# Mutating a nanobody against LOB domain-containing 6

Target, LOB domain-containing 6 from Pentapetalae: MASSSSNSPCAACKSLRRKCQPECVFAPYFPPDQPQKFANVHKVFGASNVTKLLKELQPHQREDAVNSLAYEAEMRLRDPVYGCVGVISVLQHQLRQLQTDLRYAKSELSKYKNLGHDGLIEASTHHHHHPRST

Starting nanobody binder, numbered sequentially along its chain: QVQLQESGGGLVQAGGSLRLSCAVSGSTISGYLMGWYRQAPGKQREFVASIFGDTLTNYRDSVKGRFTISRDNAKNTVYLQMNSLKPEDTAVYYCNAYRIRSGGGLVLEDYWGQGTQVTVSS

In silico complex, binder last:
Amino acid sequence: MASSSSNSPCAACKSLRRKCQPECVFAPYFPPDQPQKFANVHKVFGASNVTKLLKELQPHQREDAVNSLAYEAEMRLRDPVYGCVGVISVLQHQLRQLQTDLRYAKSELSKYKNLGHDGLIEASTHHHHHPRST
Amino acid sequence: QVQLQESGGGLVQAGGSLRLSCAVSGSTISGYLMGWYRQAPGKQREFVASIFGDTLTNYRDSVKGRFTISRDNAKNTVYLQMNSLKPEDTAVYYCNAYRIRSGGGLVLEDYWGQGTQVTVSS
């Protein structure tokens, strides 16, 4: 249904001061709550050039292409001394890795508790579960 | 895994030309924003040129009109034609491929070559 689009033009159409049509190639990728995303892409690449690229891409390729262009435009326009976008991406990756490591460590601890409940706990000095102990 | 290999660097006199190549293996270059960056000793790495698809190009102002980025999808290779070279263009030149993948979070695919030295003597 196109009724909601008449009340909330995408960031691209708002910036270009035009009516946002239901078939707008920008609308899925430049929501109105991210006006700087379009502004950066427009300034660095130009709206007509981006329109041409998006129409050449299959719909499933467009989101990744837009996100890649938005990142490039931001890096080109931002002060590189602070480098925030690149640093944030690296830190988010590191956070996901640490969360994975934590889940693994918790799973390993749970195996130790299960070995105790299964009666595999030796009363002796080596505290090794059935496959390995140190 | 995606690997980038630069070639074509060397020593050239001011006003001369070089053509750099970046051969990509492990994936096609389609879908990536391909670029050239350079780093002179004691300076930060800086953007030189980028290309997405066949026609979406961008250049650092100081090289516009002298350098041309292009790609050959059949050879999976990106080029930087450098004309009217100046001593200020002396640097290690790096090829870059990156893309942002959508999904359950921000995922940056970011690949770099080892670089190729370009030296422009006066």

All structures and effects on binding were predicted by computer rather than measured.

## 1. Leucine 56 to tyrosine

Mutating the binder's leucine 56 to tyrosine, in CDR2, was predicted to diminish binding sharply. Leu56 had nestled among the target's Phe45, Asn49, Leu53 and Leu69, whereas the mutant could not be placed reliably. This mostly hydrophobic patch may be too tight for a large ring.

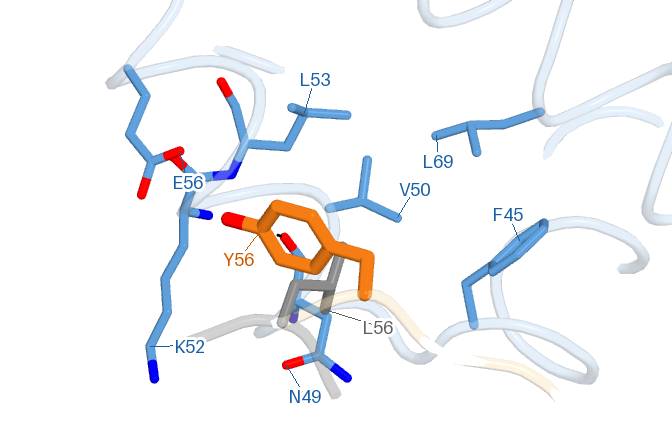
Leucine 56 to tyrosine, with the old side chain gray, the new one orange and target residues, including Phe45, Leu53 and Leu69, blue. Each close-up shows one of several predicted models, with close polar atoms joined by dashes; the text follows the consensus of the predictions, so the two can differ.

## 2. Leucine 56 to isoleucine

With leucine 56 changed to isoleucine, predicted affinity was lower. Ile56 kept leucine's target partners and added Val50, while the binder's Thr55 reached the target's Lys52. These gains do not explain the decline, though isoleucine's branch near the backbone may fit less comfortably.

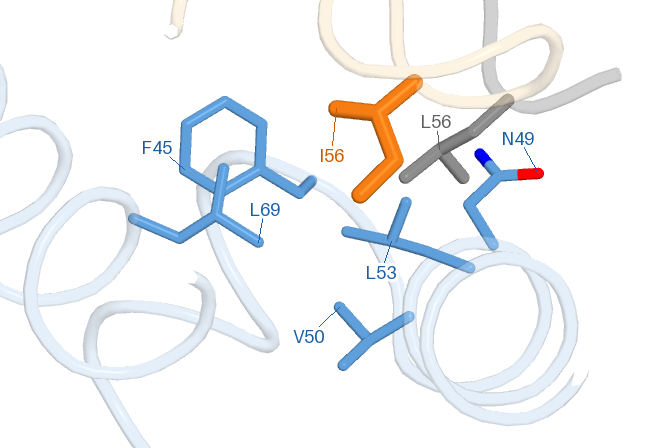
Leucine 56 to isoleucine among target residues Phe45, Asn49, Val50, Leu53 and Leu69.

## 3. Isoleucine 100 to leucine, serine 102 to proline

Two CDR3 mutations, isoleucine 100 to leucine and serine 102 to proline, were together predicted to be very harmful. Ile100 had rested against the target's Asn67 and Tyr71, and Ser102 had hydrogen-bonded to its Asp64 through both side chain and backbone. No dependable complex emerged. Proline can donate neither bond, a plausible cause, although leucine may have contributed.

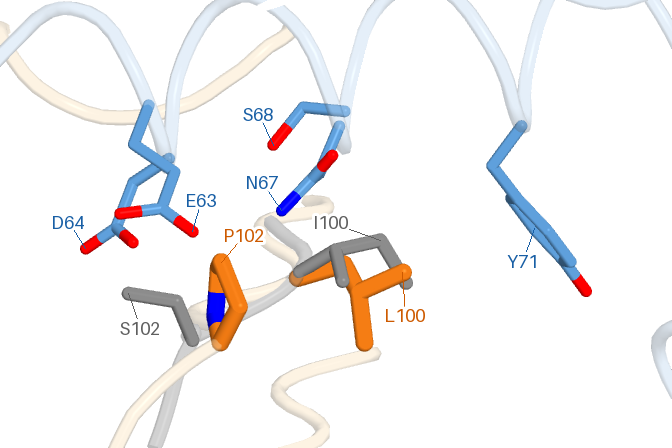
Isoleucine 100 to leucine and serine 102 to proline, overlaid on the earlier pose near target Asp64, Asn67 and Tyr71.

## 4. Tyrosine 98 to glutamate

Changing tyrosine 98 to glutamate was predicted to be severely damaging. Tyr98 had leaned on the target's Tyr71 and hydrogen-bonded to its Glu72; the mutant found no convincing position. Glutamate probably sacrificed the ring packing while bringing like charges together.

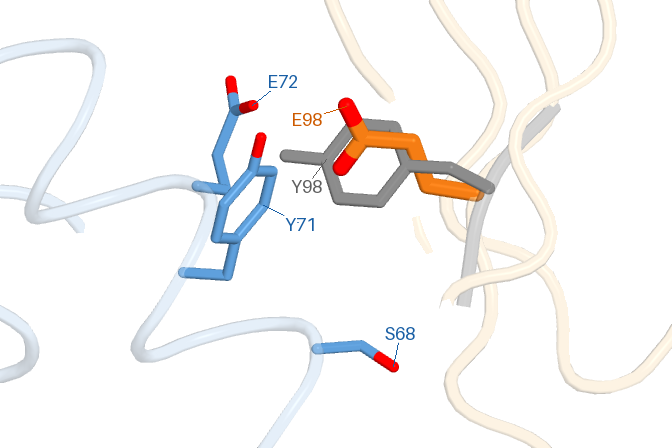
Tyrosine 98 to glutamate, overlaid on the earlier pose beside target Ser68, Tyr71 and Glu72.

## 5. Asparagine 58 to valine, isoleucine 100 to valine

Pairing asparagine 58 to valine with isoleucine 100 to valine was predicted to boost binding. Asn58 had only grazed the target's Val44, Phe45 and Arg76, whereas Val58 settled against Phe45, plausibly a better partner for a nonpolar side chain. Val100 kept the backbone hydrogen bond to the target's Ser68 and now packed there too.

Elsewhere, the binder's Tyr37 and Ser50 gained hydrogen bonds to the target's Glu72 and Arg76, respectively. Neither mutation can be credited alone. Both entered the template, the best design so far and the basis for further mutations.

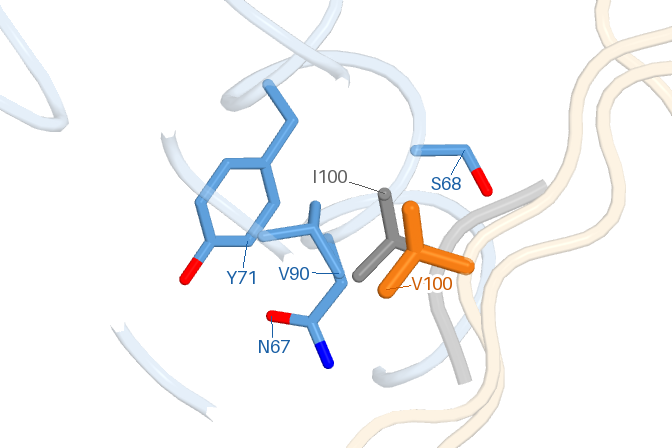
Isoleucine 100 to valine beside target Asn67, Ser68 and Tyr71.

## 6. Arginine 101 to tyrosine, serine 102 to histidine

Predicted affinity was far lower after mutating arginine 101 to tyrosine and serine 102 to histidine. Ser102 had hydrogen-bonded to the target's Glu63, Asp64 and Asn67, but His102 merely brushed Asp64. The binder shifted, with Tyr101 keeping arginine's contact with Asp64 and reaching the target's Asn67 and Ser68. The new contacts apparently could not replace the original polar arrangement.

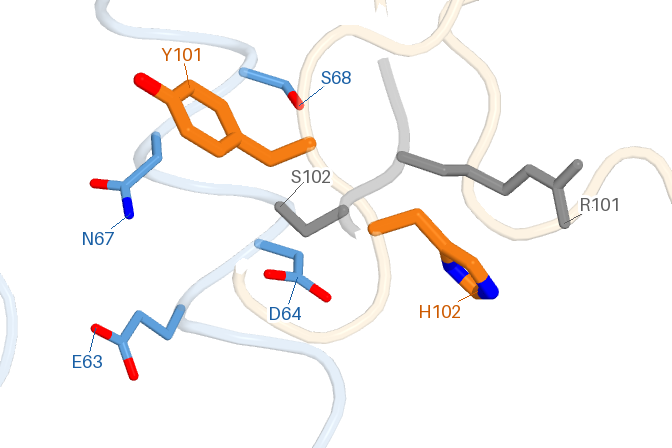
Arginine 101 to tyrosine and serine 102 to histidine near target Glu63, Asp64, Asn67 and Ser68.

## 7. Leucine 106 to lysine

Leucine 106 to lysine, in CDR3, was predicted to be harmful. Leu106 had lain against the target's Tyr71 and His93, its backbone hydrogen-bonded to Gln94. Lys106 retained only a glancing contact with Tyr71, suggesting that a flexible, charged side chain covers this surface poorly.

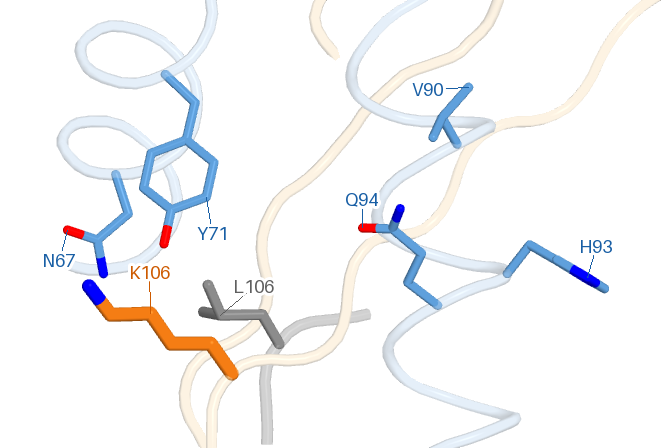
Leucine 106 to lysine near target Tyr71, His93 and Gln94.

## 8. Leucine 33 to histidine, valine 100 to histidine

This design combined leucine 33 to histidine, in CDR1, with valine 100 to histidine, and its predicted affinity was much lower. Leu33 had contacted the target's Leu69 and Glu72, and Val100 its Asn67, Ser68 and Tyr71. The mutant's placement was uncertain. Polar rings may fit poorly against this helix, though either mutation could be responsible.

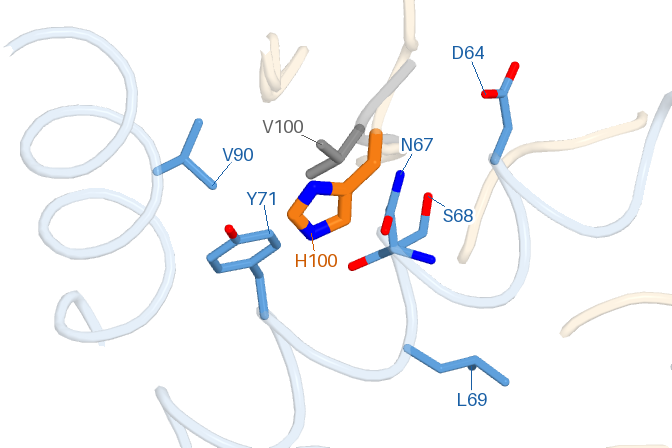
Valine 100 to histidine, overlaid on the earlier pose by target Asn67, Ser68 and Tyr71.

## 9. Arginine 101 to tyrosine

On its own, arginine 101 to tyrosine was predicted to diminish binding greatly. Arg101 had sat against the target's Asp64, forming a salt bridge in the starting design, and without it no reliable complex was obtained. Positive charge probably matters here, and this mutation could have sufficed for the decline in design 6.

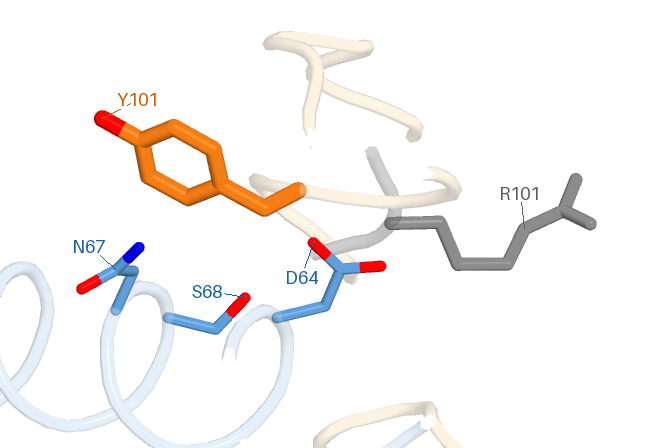
Arginine 101 to tyrosine beside target Asp64, Asn67 and Ser68.

## 10. Leucine 33 to methionine

Mutating leucine 33 to methionine was predicted to be advantageous. Met33 touched the same target residues, Leu69 and Glu72. Around it, the binder's Phe52 regained the target's Leu69, and framework Glu46 met the target's Tyr82. The binder's Ser50 switched its hydrogen bond from target Arg76 to Glu72, which lost its bond to binder Tyr37. Flexible methionine may have let the surfaces settle together more closely. This design became the template.

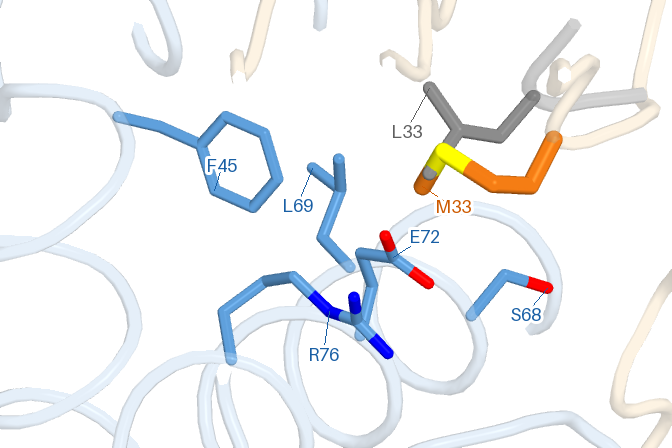
Leucine 33 to methionine near target Phe45, Leu69 and Glu72.

## 11. Phenylalanine 52 to isoleucine, leucine 108 to threonine

Together, phenylalanine 52 to isoleucine and leucine 108 to threonine were predicted to be highly damaging. Phe52 had spanned the target's Leu53, Ala65 and Leu69; Ile52 reached only Ala65. Leu108 had covered the target's Val85, Gly86, Val87 and Val90; Thr108 made no lasting contact. The binder moved, losing the backbone bond between its Phe47 and the target's Val81. Lost hydrophobic packing at either site could explain the result.

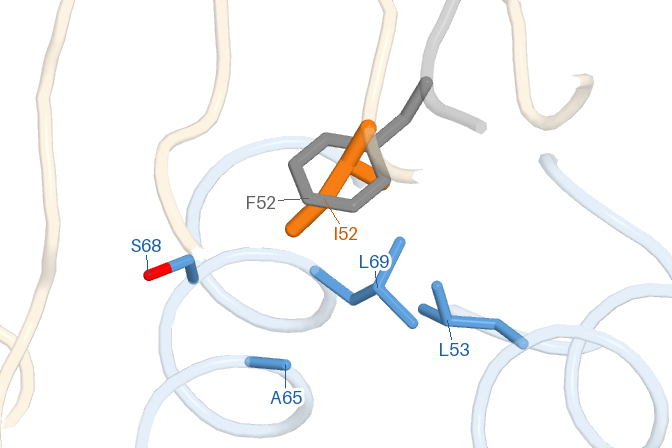
Phenylalanine 52 to isoleucine beside target Leu53, Ala65 and Leu69.

## 12. Threonine 55 to arginine, threonine 57 to serine

Threonine 55 to arginine plus threonine 57 to serine was predicted to be tolerated, leaving affinity about the same. Neither threonine had engaged the target consistently. Arg55 reached the target's Asn49 and Lys52 and formed a salt bridge with its Glu56, while Ser57 skimmed its Phe45. Salt bridges at an interface's edge often gain little because water competes, and the binder's Ser102 also lost its bond to target Glu63. The template was unchanged.

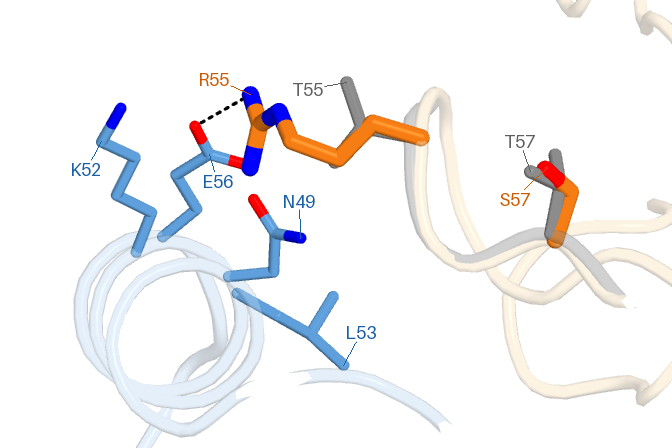
Threonine 55 to arginine and threonine 57 to serine, with target Asn49, Lys52 and Glu56.

## 13. Leucine 56 to histidine

Predicted affinity was much lower with leucine 56 mutated to histidine. In a shifted complex, His56 left the target's Asn49, Leu53 and Leu69 and hydrogen-bonded to the backbone of its Lys43 and Gly46. Taken with tyrosine and isoleucine, this suggests that the patch prefers both leucine's shape and its nonpolar character.

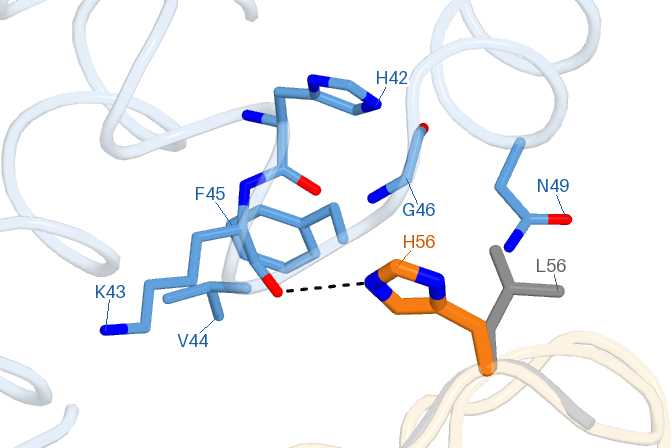
Leucine 56 to histidine, with the old binder overlaid on the new pose near target Lys43, Phe45 and Gly46.

## 14. Threonine 55 to serine, valine 58 to asparagine

Changing threonine 55 to serine and valine 58 back to asparagine was predicted to diminish binding. Position 55 had no stable target partner before or after. Val58 had contacted the target's Val44, Phe45 and Arg76, but Asn58 held only Arg76, and the backbone bond from binder Phe47 to target Val81 disappeared. This points to a benefit from valine, without isolating it.

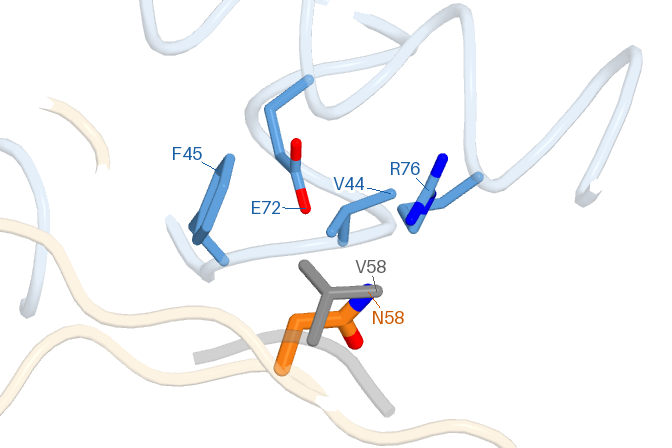
Valine 58 to asparagine beside target Val44, Phe45 and Arg76.

## 15. Phenylalanine 52 to methionine, tyrosine 98 to methionine

The combination of phenylalanine 52 to methionine and tyrosine 98 to methionine was predicted to be harmful. Met52 kept phenylalanine's partners. Met98 still touched the target's Tyr71 and gained other contacts as the binder shifted, but lost the target's Val85 and the hydrogen bond to its Glu72. Flexible chains may substitute imperfectly for one or both rings.

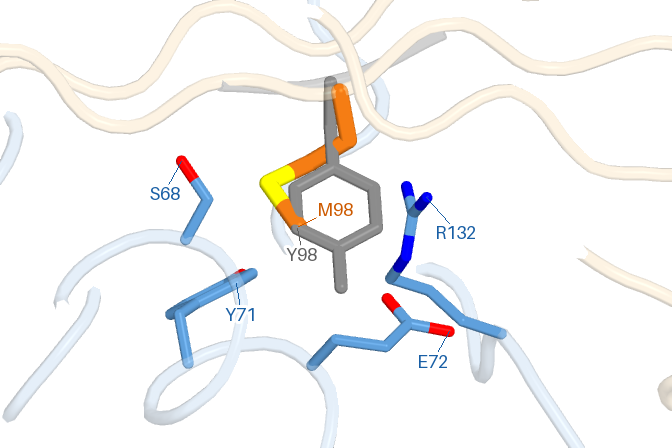
Tyrosine 98 to methionine, with the old binder overlaid on the new pose near target Tyr71, Glu72 and Arg132.

## 16. Tyrosine 98 to glutamine, aspartate 110 to asparagine

Mutating tyrosine 98 to glutamine and aspartate 110 to asparagine gave a far lower predicted affinity. Gln98 preserved contact with the target's Tyr71 and a hydrogen bond to its Glu72, but no longer reached its Val85. Position 110 scarcely met the target in either form. The contacts do not account for so large a drop, though the missing aromatic ring is a candidate.

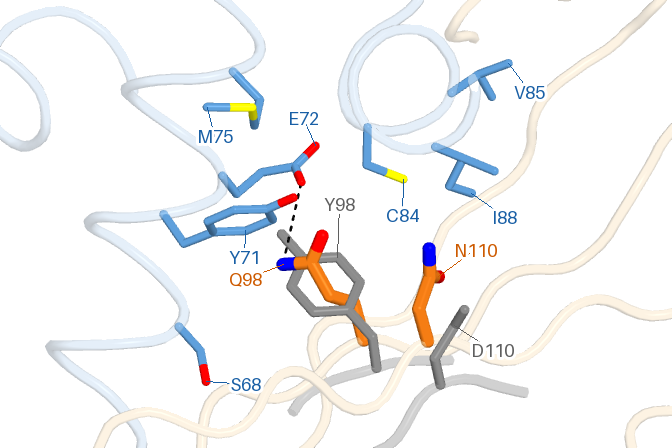
Tyrosine 98 to glutamine and aspartate 110 to asparagine, with target Tyr71, Glu72, Val85 and Ile88.

## 17. Arginine 99 to proline, serine 102 to alanine

Arginine 99 to proline with serine 102 to alanine was predicted to be very damaging. Arg99 had made only marginal contact, but Ser102 had hydrogen-bonded to the target's Glu63, Asp64 and Asn67. The mutant had no trustworthy placement. Alanine lacks serine's hydroxyl and proline may distort CDR3, so either could be the cause.

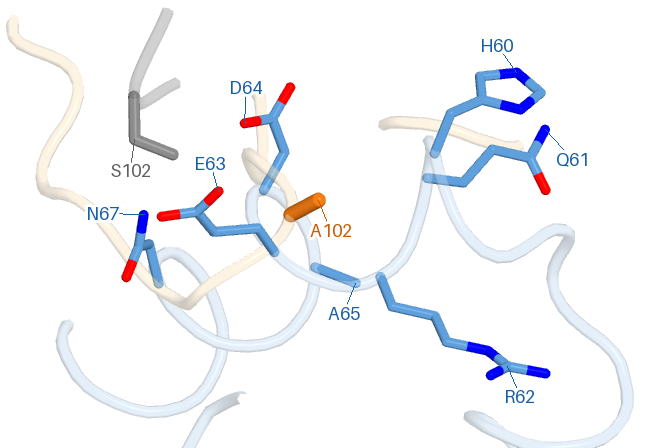
Serine 102 to alanine, overlaid on the earlier pose near target Glu63, Asp64 and Asn67.

## The best design and what the target wants

Design 10 was the best overall: QVQLQESGGGLVQAGGSLRLSCAVSGSTISGYMMGWYRQAPGKQREFVASIFGDTLTVYRDSVKGRFTISRDNAKNTVYLQMNSLKPEDTAVYYCNAYRVRSGGGLVLEDYWGQGTQVTVSS

It carried leucine 33 to methionine, asparagine 58 to valine and isoleucine 100 to valine. Its predicted affinity was far higher than the starting design's, and its interface was modelled with confidence.

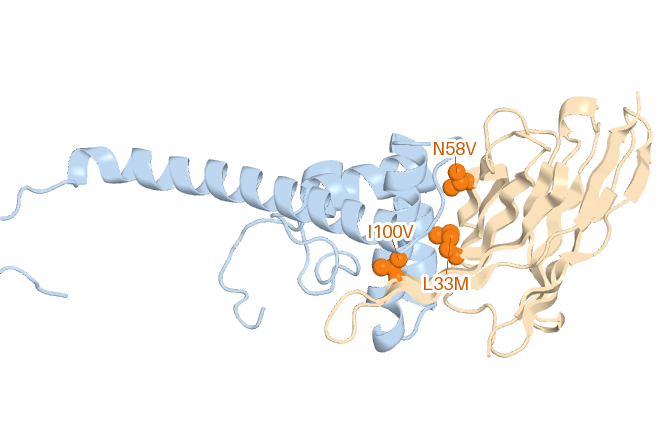
The final complex, with the target pale blue, the binder pale orange and side chains that differ from the start as orange spheres.

The predictions favor well-fitted nonpolar side chains over the target's Phe45, Leu53 and Leu69, supplied by the binder's Met33, Phe52, Leu56 and Val58. Along the target helix from Glu63 to Glu72, they favor a CDR3 with aromatic, hydrogen-bonding Tyr98, compact Val100, positive Arg101 and small, polar Ser102. The binder's Leu106 and Leu108 extend the hydrophobic packing across target Val85 to Gln94, while framework residues, including Phe47, hold the target loop from Val81 to Cys84.

The predictions argue against rings or isoleucine at binder position 56, glutamate at 98, tyrosine at 101 and lysine at 106. Paired mutations also cast doubt on prolines in CDR3, histidines against the helix and smaller side chains at 52 or 108. Overall, modest changes in hydrophobic fit that preserved CDR3's polar contacts did more for predicted binding than an added salt bridge at the edge.